Q: The target is a DUF5131 family protein from Chloroflexota, possibly a single domain of it: MPESPRLLKDVPDEYVRRVFDVMVKADWHSYQVLTKRSRRLARLGQTLPWRPHIWAGVSIESDQYVWRADHLREVPAHVRFISAEPLLGPLPRLKLDGIHWLITGGESGHGYRACDPDWVRDLRDRCQAAGAAFFHKQWGGRTPKSGGRDLDGRTWSQMPGDTKVPPLNEPTPERLLQPVLFEP

The starting design is a 65-residue minibinder: MIDEEEFSDEEEEIIDEIAKDHEDLLELVELGRVKSVDEDGEIVLKLDDGENWLVITIKLRKKKK

Where do they meet?

A: The binder's third strand pairs, backbone to backbone, with target residues Ser30 to Leu34. Its third helix lies against a target helix bearing Arg18, Val19 and Val22, and against the loop holding Ala26, Trp28 and His29. All structures and outcomes here are computed predictions, untested by experiment.

Q: What does p.Glu39Pro/p.Leu54Ile do to the binder?

A: The score is about level, so the starting design stays. Pro39 gives up a loop contact with target Lys145. In the third strand, Ile54 keeps target Val33 but loses Val16. Both lost contacts appear dispensable.

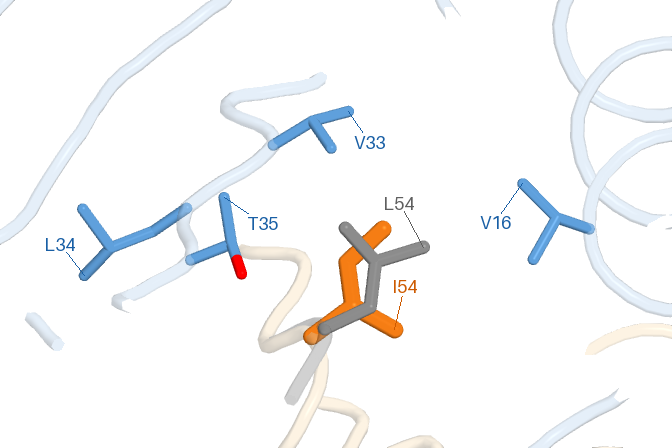
Binder p.Leu54Ile near target Val16 and Val33, with the old side chain gray, the new one orange and target residues blue. Throughout, dashed lines are the polar contacts of just the one model drawn; the text follows the consensus of the predictions, so the two can differ.

Q: And p.Thr57Asn/p.Arg61Leu?

A: This mutant is inferior by the score. Asn57 preserves the strand pairing with target Gln32. Arg61 lay against target Trp28 and made a backbone hydrogen bond to His29, whereas Leu61 only grazes them, which is the likelier cost.

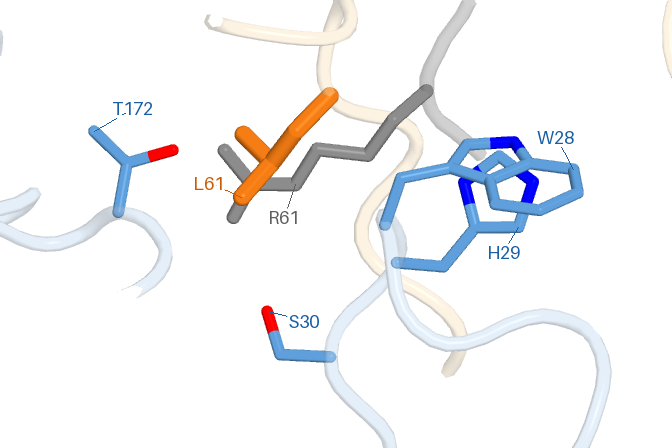
Binder p.Arg61Leu beside target Trp28, His29 and Ser30.

Q: How does p.Leu31Met/p.Ile56Gln fare?

A: It is far inferior, with no reliable pose predicted. Leu31, in the third helix, rested on target Arg18 and Val19, and Ile56, in the third strand, on Met23, Tyr31 and Val33. A polar amide probably suits that hydrophobic patch poorly, though methionine may share the blame.

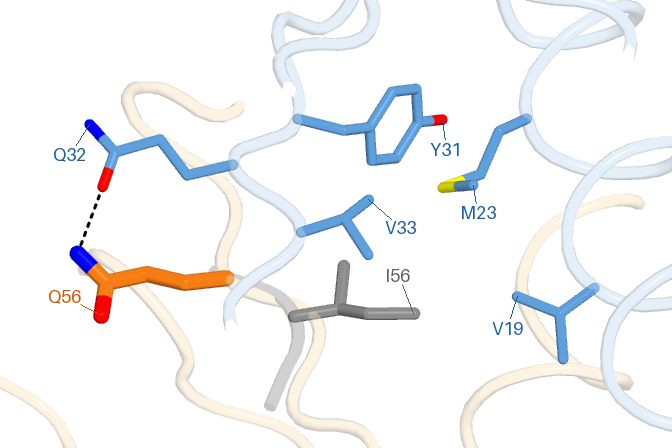
Binder p.Ile56Gln among target Met23, Tyr31 and Val33.

Q: What about p.Asp24Glu/p.Leu54Ile?

A: Superior by the score, it becomes the best design so far. Like the aspartate, Glu24 sits against target Ala26 and Trp28 and hydrogen-bonds to His29, while Ile54 again loses Val16. Since Ile54 brought no gain alongside Pro39, the longer acid may be what helps, although its contacts are unchanged.

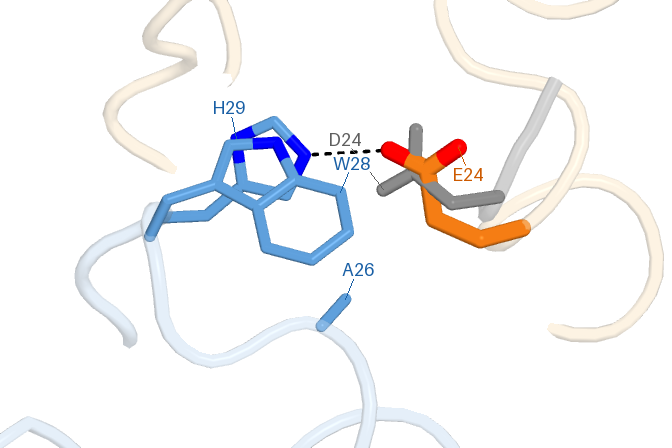
Binder p.Asp24Glu beside target Ala26, Trp28 and His29.

Q: With those carried forward, what comes of p.Asp49Ser/p.Ile56Thr?

A: The score marks it far inferior. Ser49 loses only a faint loop contact with target Lys9, but Thr56 leaves Met23 and Tyr31 and merely brushes Gln32. Polarity at binder position 56 is again the suspect.

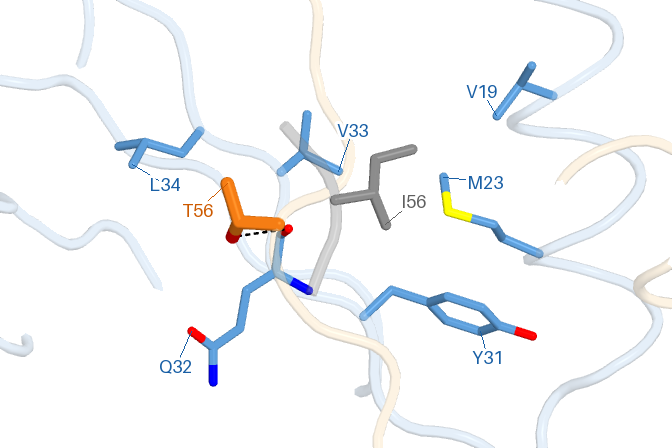
Binder p.Ile56Thr near target Met23, Tyr31 and Gln32.

Q: How about p.Glu39Arg/p.Glu51Lys?

A: It comes out inferior. Arg39 drops a contact with target Pro144, and loop position 51 has no steady partner either way. Proline at 39 also lost contact without penalty, so the added positive charge may matter, but the contacts leave this unexplained.

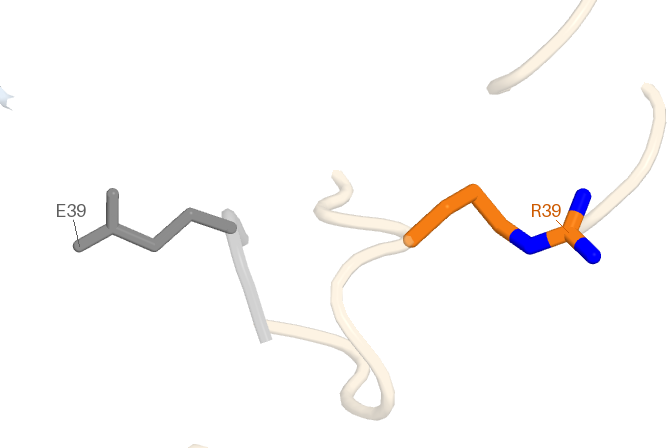
Binder p.Glu39Arg, with the old binder laid onto the new pose and no target residue close enough to draw.

Q: What happens with p.Val37Ile/p.Asp48Gly?

A: This mutant is superior, and both mutations are kept. Position 37, in the first strand, stays clear of the target. Loop residue Asp48 sat near target Asp10, so glycine plausibly relieves a repulsion while skimming Leu8, Lys9 and Val11. Binder Phe7 and Glu30 also gain contact with target Arg6, and binder Leu31 with Pro5.

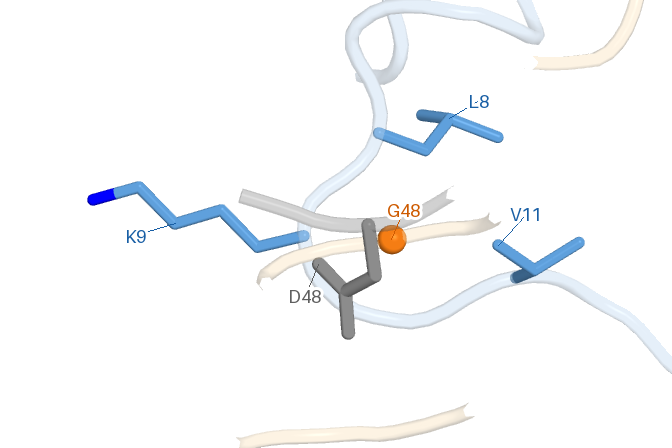
Binder p.Asp48Gly near target Leu8, Lys9 and Val11.

Q: From there, what does p.Glu42Ile/p.Asp49Ala give?

A: By the score it is superior, making it the best design so far. Ile42, in the second strand, lightly touches target Leu181. Ala49 retains a backbone hydrogen bond with target Lys9 and now nestles against it. Nearby, binder Asn52 gains a hydrogen bond to target Arg37, and binder Trp53 settles on Thr35. The loop may fit more closely, but neither mutation can be credited alone.

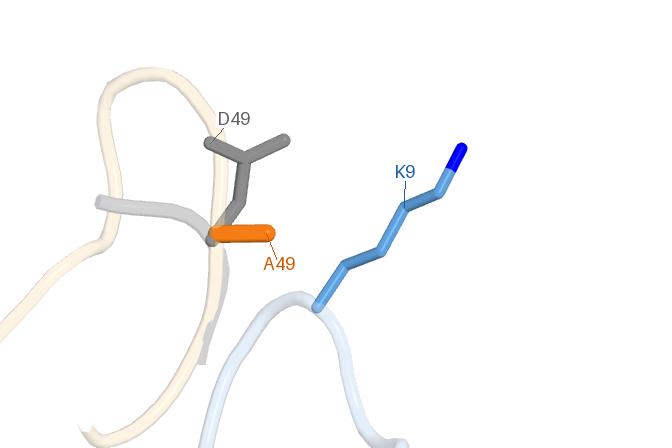
Binder p.Asp49Ala beside target Lys9.

Q: And p.Ile56Val/p.Lys64Pro?

A: The score is essentially unchanged, so neither is kept. Val56 holds target Tyr31 but loses Met23 and Val33, while Pro64, in the tail, reaches Trp28. Valine resembles threonine in shape, which suggests that position 56 depends more on being nonpolar than on size, unless the proline compensates.

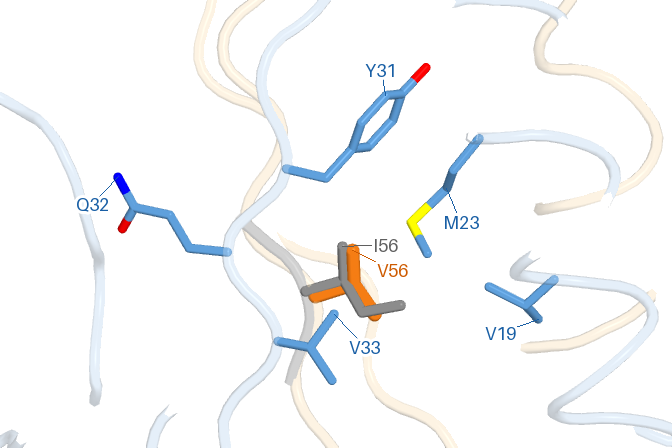
Binder p.Ile56Val near target Met23, Tyr31 and Val33.

Q: What is the effect of p.Ser8Asn/p.Val55Leu?

A: It roughly ties with the best design so far, which stays. Loop position 8 has no lasting target contact. Leu55 adds a contact with target Glu183 and keeps the pairing with Leu34, a backbone bond that either side chain allows.

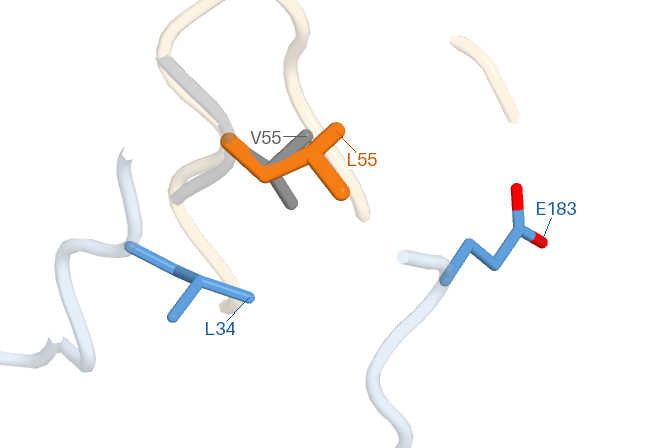
Binder p.Val55Leu beside target Leu34 and Glu183.

Q: How does p.Glu24Gln/p.Asn52Gln compare?

A: It is far inferior by the score. Gln24 keeps target Trp28 but loses Ala26 and the hydrogen bond to His29, which both acids made. Gln52 loses target Asp10 and the hydrogen bond to Arg37, and neighboring binder Trp53 slips off Leu34 and Lys36. Charge at 24 and length at 52 could each matter.

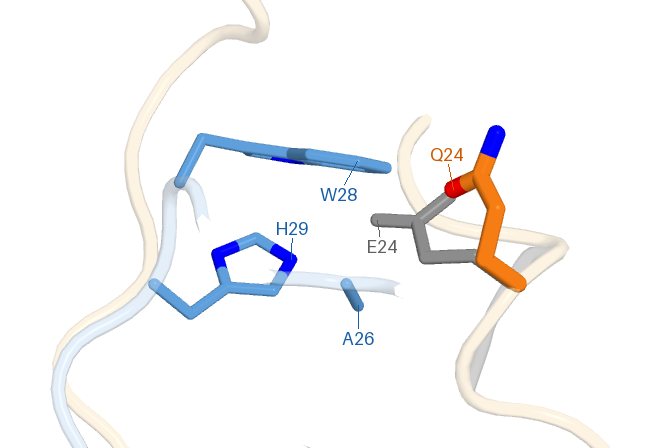
Binder p.Glu24Gln beside target Ala26, Trp28 and His29.

Q: What of p.Leu60Phe/p.Lys62Val?

A: This one is far inferior. Just past the third strand, Phe60 still meets target His29, and Val62 grazes Trp28 as lysine did. Farther away, binder Glu11 and Arg33 lose a salt bridge and a hydrogen bond to target Arg6. The local contacts do not explain the drop.

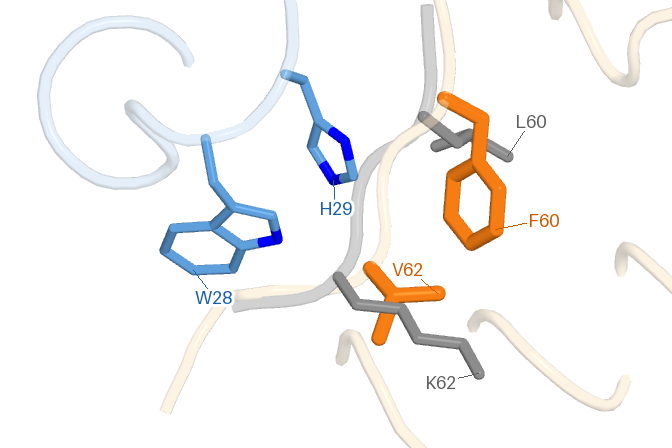
Binder p.Leu60Phe/p.Lys62Val near target Trp28 and His29.

Q: And p.Glu27Gln/p.Lys63Phe?

A: The score rates it inferior. In the third helix, Gln27 still touches target Val22 but, being neutral, forfeits the salt bridge with Arg18. Phe63 largely leaves target Trp28, though binder Lys64 steps in, so the lost charge pair seems the likelier cause.

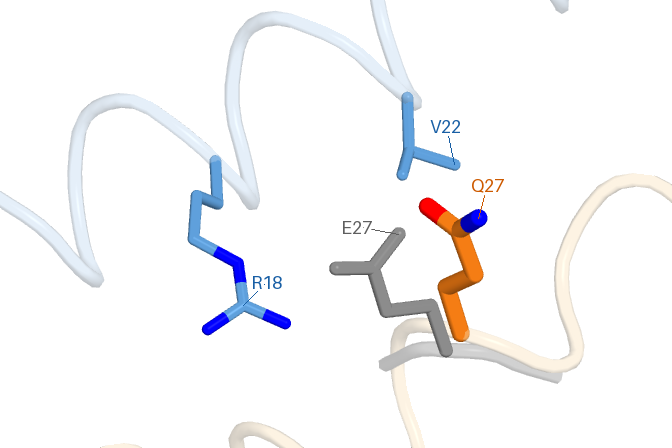
Binder p.Glu27Gln beside target Arg18 and Val22.

Q: Where does p.Ile54Trp/p.Ile58Thr land?

A: It proves far inferior. Trp54 only skims target Val33 and Leu34, gaining nothing from its bulk. Thr58 trades isoleucine's packing on target His29 and Tyr31 for a hydrogen bond to the Ser30 backbone, perhaps a poor exchange. Binder bonds to target Arg6 and Lys9 also disappear.

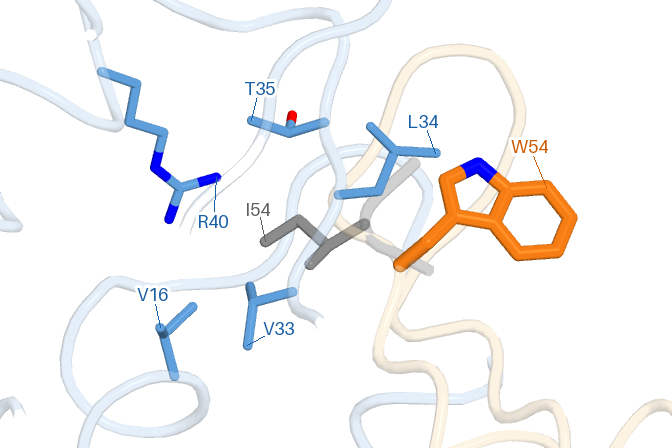
Binder p.Ile54Trp near target Val16, Val33 and Leu34.

Q: What does p.Ile58Gly/p.Leu60Glu do?

A: By the score it is far inferior, and the pose shifts. Gly58 has no side chain to cover target His29 and Tyr31, and Glu60 loses His29. Removing both hydrophobic groups probably loosens this end of the strand, and glycine may weaken the strand itself.

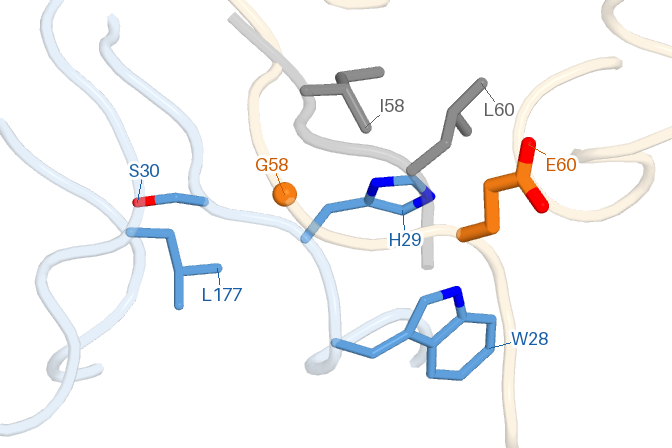
Binder p.Ile58Gly/p.Leu60Glu near target Trp28, His29 and Ser30, with the old binder laid onto the new pose.

Q: How does p.Ile58Val/p.Lys59Gln turn out?

A: It is on a par by the score and is not kept. Val58 still covers target His29 and Tyr31, although binder Ile56 loses Tyr31 and Val33. Gln59 maintains the backbone pairing with target Ser30. A branched hydrophobic residue appears sufficient at 58.

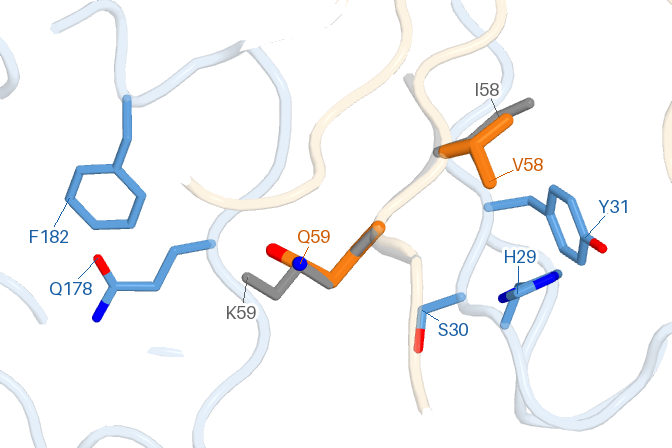
Binder p.Ile58Val/p.Lys59Gln near target His29, Ser30 and Tyr31.

Q: Which design is best overall?

A: The one carrying p.Asp24Glu/p.Val37Ile/p.Glu42Ile/p.Asp48Gly/p.Asp49Ala/p.Leu54Ile. It is far superior to the start by the score, with a confidently predicted interface.

Its sequence is: MIDEEEFSDEEEEIIDEIAKDHEELLELVELGRVKSIDEDGIIVLKLGAGENWIVITIKLRKKKK

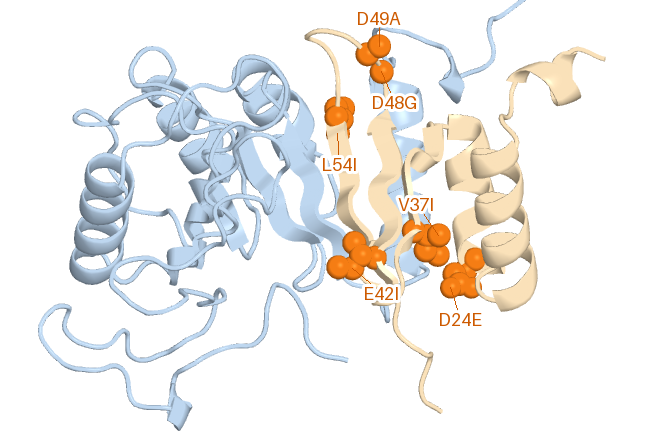
The final complex, with the target pale blue, the binder pale orange and side chains that differ from the start as orange spheres.

Q: What does this target want from a binder?

A: The predictions favor a strand paired with target Ser30, Gln32 and Leu34 through binder positions 59, 57 and 55. Between these, binder 56 and 58 want isoleucine or valine against the surface formed by target Met23, His29, Tyr31 and Val33. Leucine or isoleucine suits binder 54, and leucines at 28 and 31 cover target Val19.

Around that core, the predictions favor binder Glu24 facing target His29, Glu27 facing Arg18, Asn52 facing Arg37, Leu60 on His29 and Arg61 on Trp28. Small, uncharged residues are preferred at binder 48 and 49, near target Lys9 and Asp10.

They argue against polar residues at binder 56 or 58, glycine at 58, bulky aromatics at 54 or 60, an acid at 48 and neutralizing the acids at 24 or 27. Because the mutations came in pairs, each single-position preference remains an inference.